User: What is the starting design, and how does it sit on its target?

Model: It is a nanobody against pyridoxine/pyridoxamine 5'-phosphate oxidase from Saprospiraceae.

Target sequence: MNFLLESTVLADPINQFGLWLQEAYDAGDKMANTMVLSTVDAENIPSSRIVLLKDAHQNGFTFFTNYNSNKAKSLNQNKYASLLFFWKDLERQVMVVGKVNKLSKEESAAYFDTRPRDSQLASWASNQSEVIADRDQLDASFFYYQKKFETVAHIPMPDHWGGYILVPSSIEFWQGRENRLNDRLLFTSEDGKWILNRLSP

Starting nanobody: QVQLVESGGGLVQAGGSLRLSCAASGFEVSRYAMYWYRQAPGKEREWVAAIWSIGGLTEYADSVKGRFTISRDNAKNTVYLQMNSLKPEDTAVYYCYVYDNRSYWGQGTQVTVSA

Backbone model:
Amino acid sequence: MNFLLESTVLADPINQFGLWLQEAYDAGDKMANTMVLSTVDAENIPSSRIVLLKDAHQNGFTFFTNYNSNKAKSLNQNKYASLLFFWKDLERQVMVVGKVNKLSKEESAAYFDTRPRDSQLASWASNQSEVIADRDQLDASFFYYQKKFETVAHIPMPDHWGGYILVPSSIEFWQGRENRLNDRLLFTSEDGKWILNRLSP
Amino acid sequence: QVQLVESGGGLVQAGGSLRLSCAASGFEVSRYAMYWYRQAPGKEREWVAAIWSIGGLTEYADSVKGRFTISRDNAKNTVYLQMNSLKPEDTAVYYCYVYDNRSYWGQGTQVTVSA
Repeated sequence: MNFLLESTVLADPINQFGLWLQEAYDAGDKMANTMVLSTVDAENIPSSRIVLLKDAHQNGFTFFTNYNSNKAKSLNQNKYASLLFFWKDLERQVMVVGKVNKLSKEESAAYFDTRPRDSQLASWASNQSEVIADRDQLDASFFYYQKKFETVAHIPMPDHWGGYILVPSSIEFWQGRENRLNDRLLFTSEDGKWILNRLSP
Repeated sequence: QVQLVESGGGLVQAGGSLRLSCAASGFEVSRYAMYWYRQAPGKEREWVAAIWSIGGLTEYADSVKGRFTISRDNAKNTVYLQMNSLKPEDTAVYYCYVYDNRSYWGQGTQVTVSA
């Protein structure tokens, strides 16, 4: 069991997150970049869903989605969100809270280019969270775009697909320990600097 | 100012190898996703490889998987593209790319693979 200590934690919480993410991959979690995105709509109703972290860097945490989805509609009304990572076998959790901004079309297109071709086609075919008649309607839409782009080497990014970046205001690291005396280290962003505090379990 | 300078292109026979370099300035390559693109004559630019800012994770276009390797050397602030088992279809100008508030492209380096 690893301890989470103020004396050994990295000063930059993005780097500390990267270390824990890599340790989760090394421990055999092939889906370590899986996270729960929690959003709040205009009526203060929270909702959550699984999304994949694409990258984390000094500017924040990036993920991609359909801009017409319910999560995107909530983010248009309330920019605040949380990201929750849970690595069960390591008894670790990370919670990131912050403001979400859309990525530019240019940056989103670069990420879109890296997606497998069938995923690119699915992005064209899907209006996530909309009511559709049946599965056959979805399959027909996918087939339509498959044929439309059949001879096209570069599939362009659809207008309704793109990225978000969450700019963190706080990042909490949680390490399970015996007797529920868990380590909780909270980084808070204040005036461009990270302030570290230990929280009671 | 962000600058990207590619080098290492040239003429090589099919089956050969080249290593491209992208020397970066104005930012740290370890903190951004870095990309290689290529453009063959008369064709649209296409994505080739990416290296993400965390974990050293890499992704490749299907056409180059298993033959090309993207890497970076943080001490030299440089990104590499090792290209093995080259085919005539790999003939293109290769560009290094980063997004930092806007897109930045290198000038490109020509790779020509002869049959």

Numbering is sequential along each chain, with no antibody scheme. Every structure and binding outcome here is predicted rather than measured.

The nanobody's CDR2 lies against the target's Lys54–Ala56 strand and reaches Phe17, Leu21 and Tyr25 on a helix. Binder residues Tyr35, Tyr37, Trp47, Tyr97 and Tyr99 cover a second target helix, spanning Glu106 to Thr114. In CDR1, Tyr32 hydrogen-bonds to target Gln58.

User: What does R31N/W52F do to the nanobody?

Model: Predicted affinity increases, making this the incumbent, the best design so far. In CDR1, Asn31 hydrogen-bonds to target Gln58, which arginine only grazed, while binder Tyr32 loses its bond to that residue. In CDR2, Phe52 keeps tryptophan's contacts with target Asp55 and Tyr111 but not Lys54 and Thr114. Either swap could account for the gain.

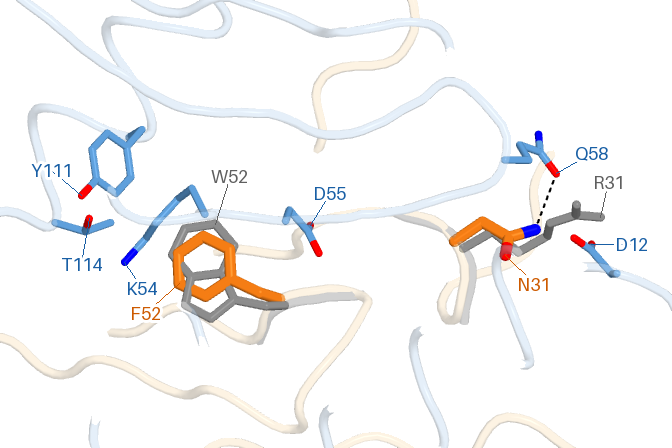
R31N/W52F near target Asp55, Gln58 and Tyr111, with old side chains gray, new ones orange and target residues blue. In every panel, a dashed line is a polar contact in that particular model; the text goes by what most predictions agree on, which may be fewer bonds.

User: And Y32F, in CDR1?

Model: Predicted affinity is essentially unchanged, so the incumbent stays. Tyr32 only brushes target Gln58, and phenylalanine only brushes target Asp55. The hydroxyl seems dispensable, although binder Asn31 loses its bond to Gln58.

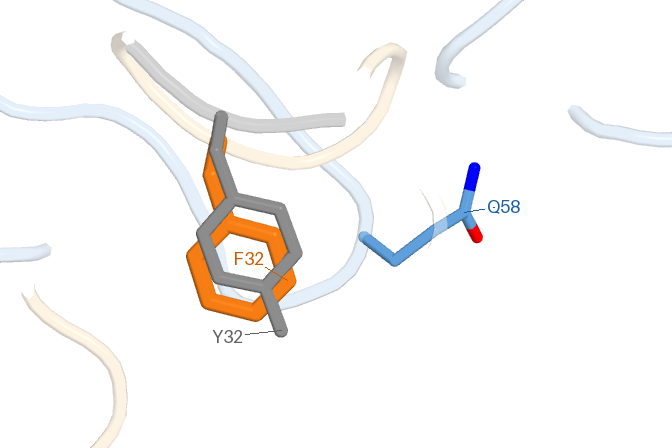
Y32F beside target Gln58.

User: How about Y99T/S103Y, both in CDR3?

Model: This is a poorer predicted binder. Tyr99 hydrogen-bonds to target Ser104 and lies across Ser104, Glu106 and Glu107; threonine reaches only Glu107. Binder Tyr97 also loses target Ala110. The new Tyr103 rests against target Glu106, apparently without making up the difference.

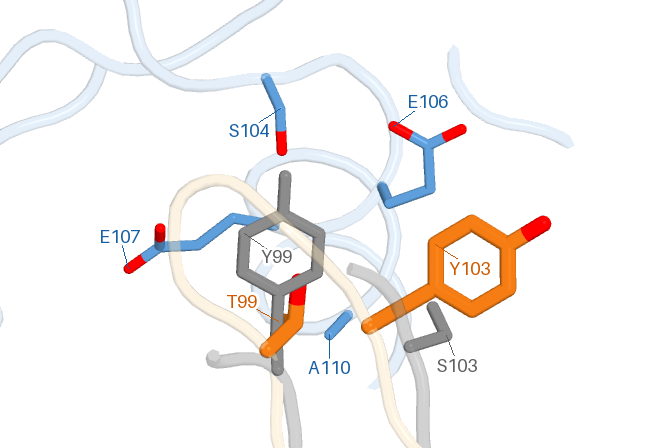
Y99T/S103Y with target Ser104, Glu106, Glu107 and Ala110.

User: What about I54Y/L57V in CDR2?

Model: The pair is expected to reduce affinity. Tyr54 hydrogen-bonds to the backbone of target Leu53 and Lys54, but gives up isoleucine's contacts with target Phe17 and Gly18 and its backbone bond to Asp55. Val57 hardly reaches target Tyr25, which leucine lay against. Lost hydrophobic contact at either position could be responsible.

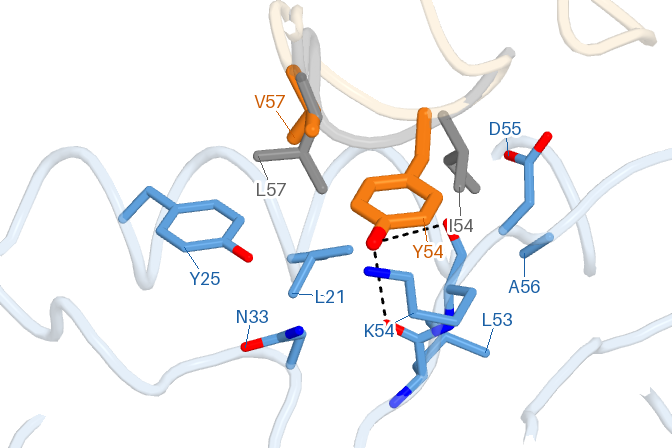
I54Y/L57V among target Leu21, Tyr25 and Leu53 through Ala56.

User: What happens with Y35Q/Y99H?

Model: Predicted affinity decreases sharply. The model cannot place this design reliably, so there are no new contacts to interpret. It removes two tyrosines together: Tyr35 in CDR1, which covers target Ala110 and Thr114, and Tyr99, with its bond to target Ser104.

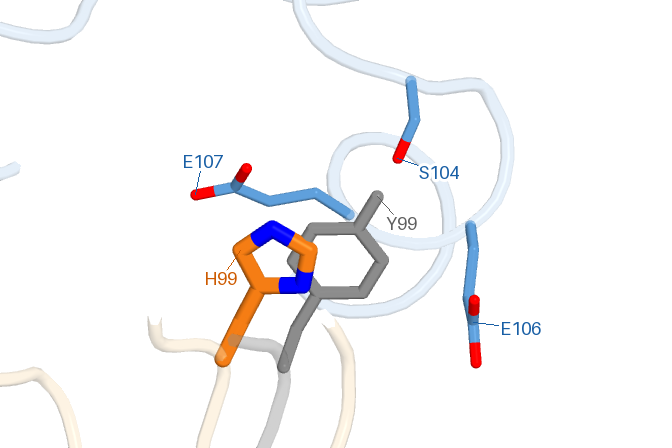
Y99H with target Ser104, Glu106 and Glu107.

User: And Y97R, at the base of CDR3?

Model: Predicted affinity is far lower. Arginine still meets target Ala110, as tyrosine does, and binder Ser103 even gains hydrogen bonds to target Glu106, so the contacts don't explain the drop. Possibly a flexible, charged chain suits the small nonpolar alanine less well than a flat ring.

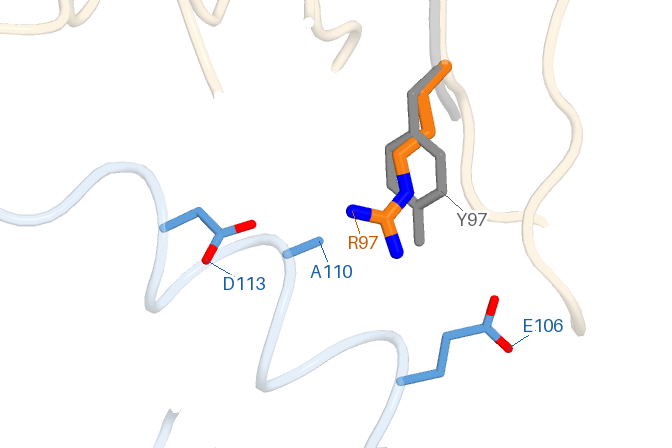
Y97R near target Glu106, Ala110 and Asp113.

User: How does Y99I fare?

Model: It is a poorer predicted binder. Isoleucine keeps target Glu106 and Glu107 but has no hydroxyl to bond with Ser104. Binder Tyr97 again loses target Ala110, and a new bond from binder Ser103 to Glu106 does not appear to compensate.

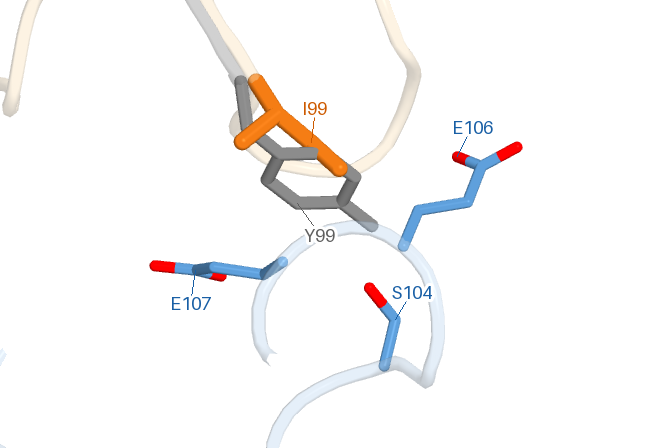
Y99I against target Ser104, Glu106 and Glu107.

User: What does G55L do in CDR2?

Model: It is expected to enhance affinity, and this design becomes the incumbent. Glycine scarcely touches target Gln22, whereas leucine nestles against Gly18, Leu21, Gln22 and Tyr25 along the target helix. Covering that largely nonpolar surface probably outweighs two losses: a bond from binder Ser53 to target Asp55, and binder Ile54's contact with Gly18.

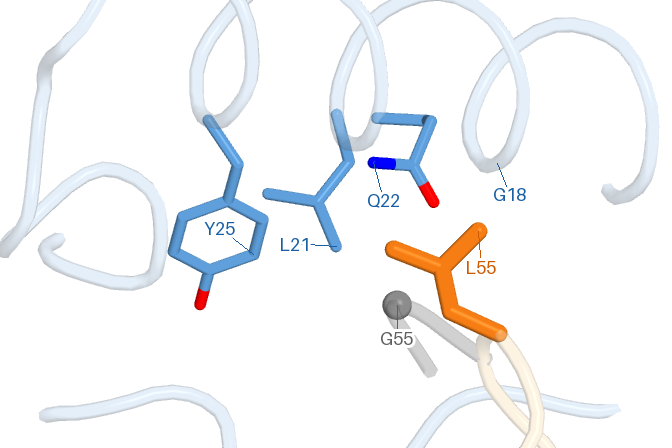
G55L with target Gly18, Leu21, Gln22 and Tyr25.

User: And S53M/E59Q, at the loop and just beyond it?

Model: Predicted affinity decreases steeply. Met53 keeps the backbone bond to target Asp55 and lies along Asp55 through His57, but cannot make serine's hydrogen bond to the target's Ala56 backbone. Gln59 gains a bond to target Thr114 while removing a negative charge near target Lys54. The two effects can't be separated.

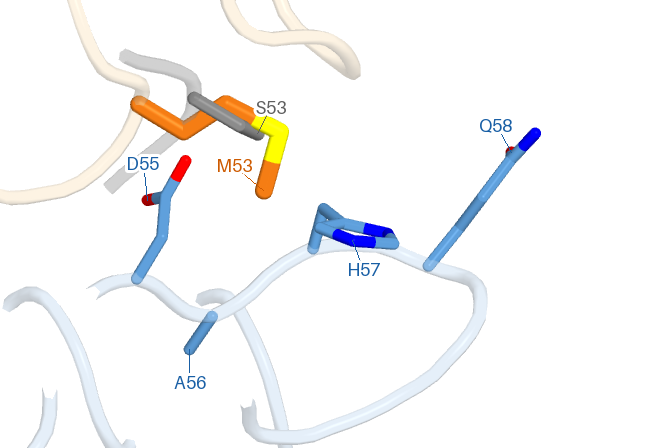
S53M beside target Asp55, Ala56, His57 and Gln58.

User: What about L55F/Y99L?

Model: This is a much poorer predicted binder, with no trustworthy placement on the target. Phenylalanine may fit the target's Gly18–Tyr25 surface badly, and Leu99 has no hydroxyl for target Ser104. Since other changes at 99 already cost predicted affinity, Phe55 can't be judged alone.

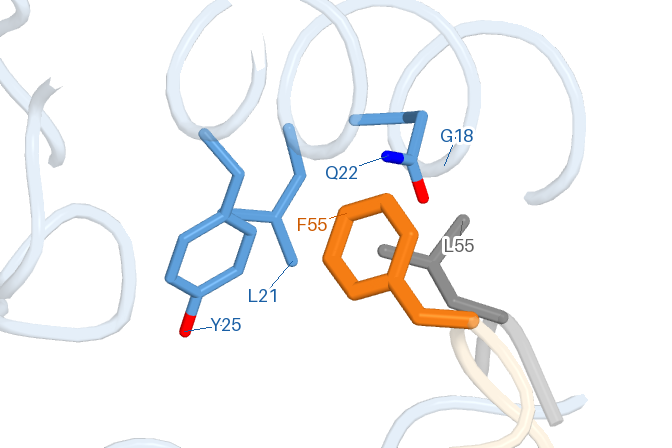
L55F with target Gly18, Leu21, Gln22 and Tyr25.

User: How does A33R/S103P turn out?

Model: Predicted affinity is much lower. In CDR1, Arg33 trades alanine's contact with target Tyr111 for salt bridges to target Asp55 and Glu107. Pro103 loses serine's faint touch on target Glu106, and binder Phe52 loses contact with target Lys54. Crowding by arginine or distortion of CDR3 by proline might outweigh the salt bridges.

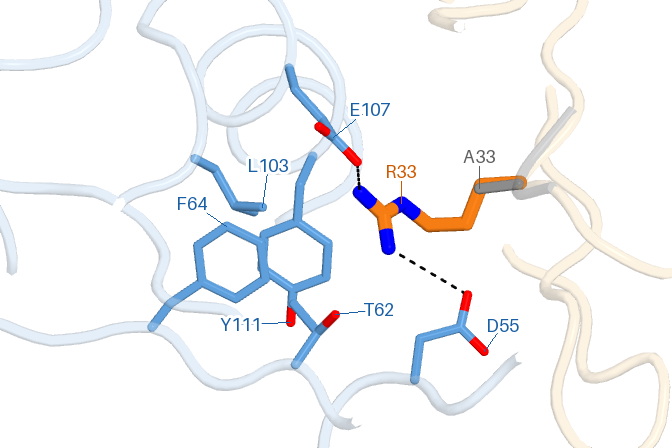
A33R among target Asp55, Glu107 and Tyr111.

User: What does I54V do?

Model: Predicted affinity decreases. Isoleucine reaches target Phe17, Leu21, Asp55 and Ala56; valine, one carbon shorter, meets only Gly18 and Ala56, and its backbone bond shifts from Asp55 to Ala56. Binder Leu55 also loses target Tyr25. Isoleucine's reach into the hydrophobic patch seems to matter.

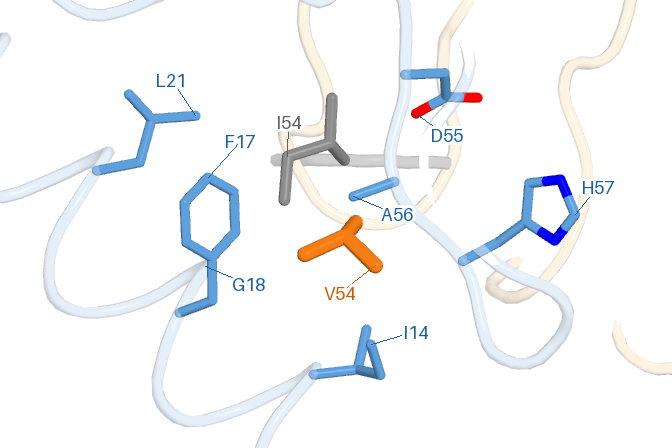
I54V with target Phe17, Gly18, Leu21, Asp55 and Ala56.

User: And S103R?

Model: It is expected to reduce affinity. Arginine leans against target Glu106, which serine hardly touches, but forms no salt bridge. Meanwhile, binder Ser53 exchanges its bond to the target's Ala56 backbone for one to Asp55. These contacts offer no clear cause.

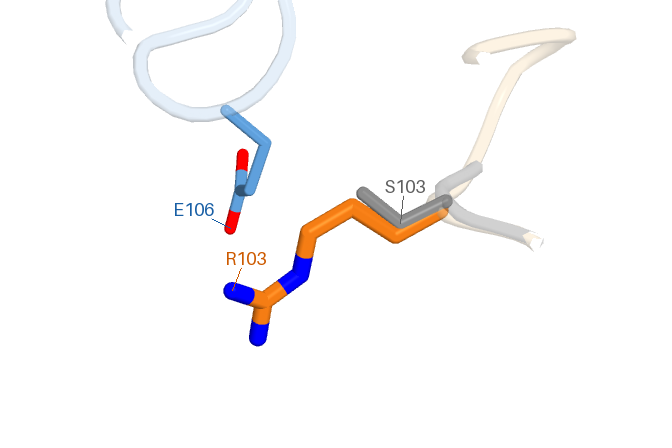
S103R beside target Glu106.

User: What about Y99W?

Model: Predicted affinity is lower. Tryptophan covers the same target residues, Ser104, Glu106 and Glu107, but hydrogen-bonds to Glu107 in place of Ser104. An aromatic ring evidently isn't enough, which suggests that the placement of tyrosine's hydroxyl counts.

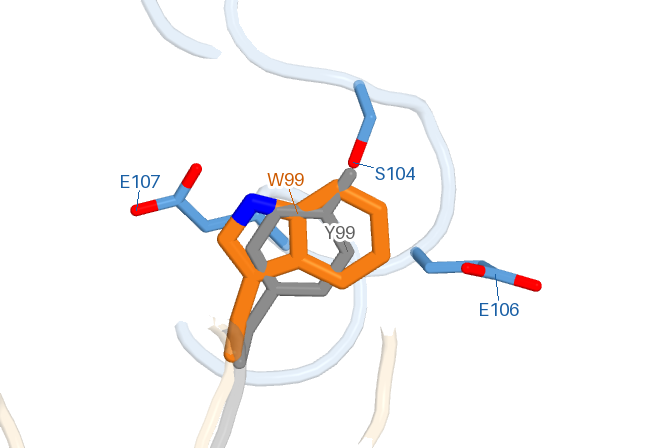
Y99W over target Ser104, Glu106 and Glu107.

User: How does I54N compare?

Model: It is a poorer predicted binder. Asparagine is similar in size but polar, and it leaves target Phe17 and Leu21, making only glancing contacts nearby. Binder Leu55 loses target Gly18 and Gln22, and binder Tyr37 no longer rests against target Asp113. Ile54 may therefore help seat its neighbors too.

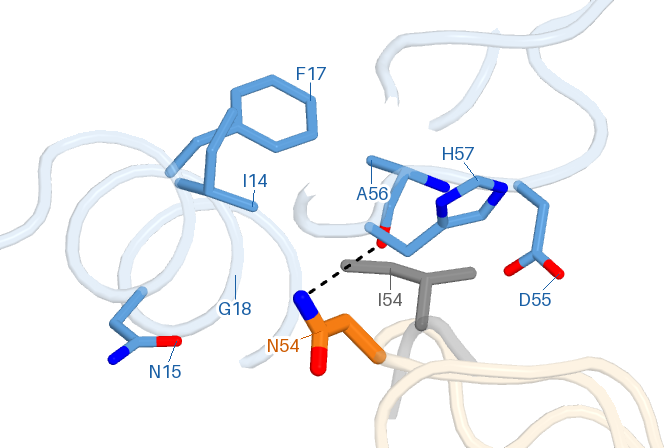
I54N near target Ile14, Asn15, Phe17 and Asp55 through His57.

User: And N31Q/R102Y?

Model: Predicted affinity decreases. Asn31 sits against target Gln58, whereas the longer glutamine only skims His57 and Gln58. In CDR3, Tyr102 finds no lasting contact and removes a positive charge that lay close to target Glu106. Either change might contribute.

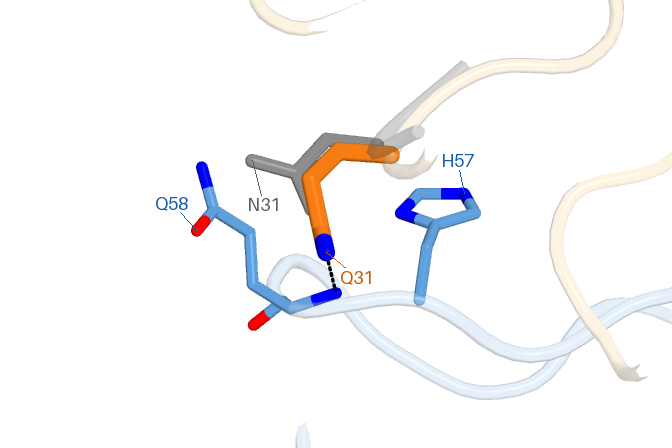
N31Q beside target His57 and Gln58.

User: What does S53Y do?

Model: It is expected to reduce affinity greatly. Tyrosine hydrogen-bonds to target Asn15 and Gln58 and keeps the backbone bond to Asp55, but loses serine's bond to the Ala56 backbone. Binder Ile54 loses contact with the side of target Asp55, and target Gly18 passes from binder Leu55 to Ile54. As with methionine, a bulky residue here may unsettle CDR2.

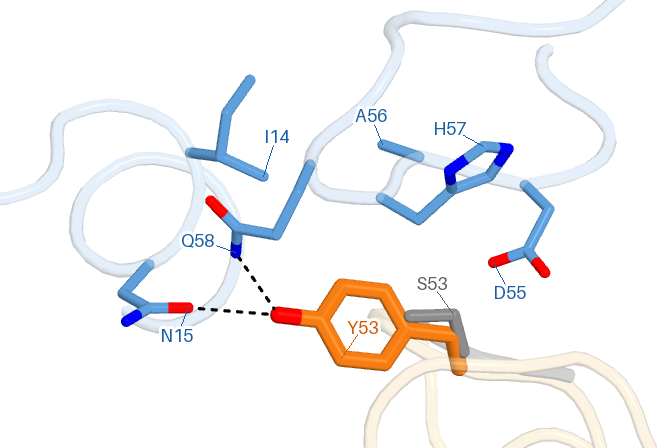
S53Y among target Asn15, Asp55, Ala56, His57 and Gln58.

User: How about Y32H/L57R?

Model: Predicted affinity is higher, and this becomes the incumbent. Leu57 has no persistent target contact by now, while Arg57 hydrogen-bonds to the backbone of target Lys54. Neither tyrosine nor histidine at 32 engages the target steadily, so arginine is the likelier contributor, though it is not tested alone. Binder Ser53 loses its bond to the target's Ala56 backbone, so that bond appears expendable.

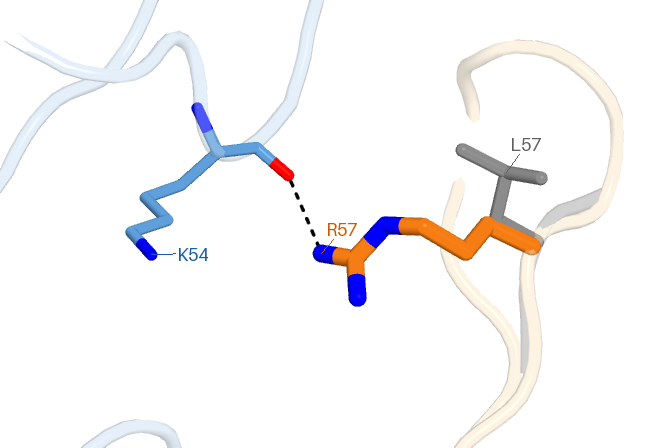
L57R with target Lys54.

User: Which design is best overall?

Model: The one carrying R31N/Y32H/W52F/G55L/L57R. Its predicted affinity is far higher than the starting design's, and its interface is modelled with confidence.

Final nanobody: QVQLVESGGGLVQAGGSLRLSCAASGFEVSNHAMYWYRQAPGKEREWVAAIFSILGRTEYADSVKGRFTISRDNAKNTVYLQMNSLKPEDTAVYYCYVYDNRSYWGQGTQVTVSA

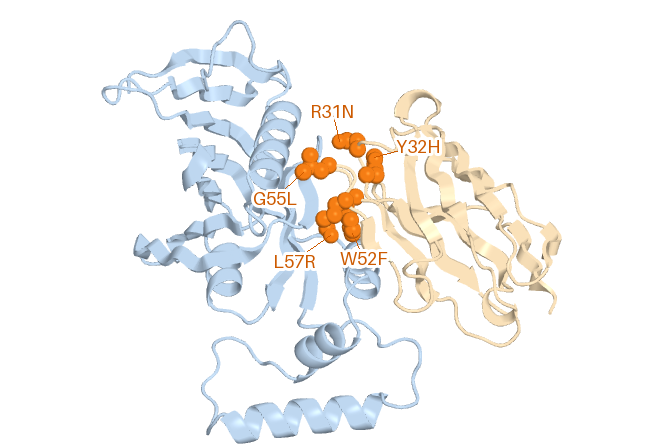
The final complex, with the target pale blue, the binder pale orange and side chains that differ from the start as orange spheres.

User: So what does this target want from a binder?

Model: The predictions favor aliphatic side chains at the CDR2 tip: Ile54 against target Phe17 and Leu21, and Leu55 along target Gly18, Leu21, Gln22 and Tyr25. Beside them, they favor a small Ser53, whose backbone joins Ile54's in bonding to target Asp55.

On the other target helix, they favor aromatics: Tyr97 on Ala110, and Tyr99 across Glu106 and Glu107 with its bond to Ser104. Binder Tyr35, Tyr37 and Trp47 cover target Ala110, Asp113 and Thr114 in both the starting and final designs, though none is tested alone.

Three more binder residues have support only from paired swaps: Asn31 at target Gln58, Phe52 against target Asp55 and Tyr111, and Arg57 at the target's Lys54 backbone. Binder position 32 seems tolerant of different rings.

The predictions disfavor bulk at binder position 53, shorter or polar residues at 54, every replacement tried at 99, and arginine at 97 or 103. Extra hydrogen bonds or salt bridges do not by themselves raise predicted affinity; how well the side chain fits its place appears to matter more.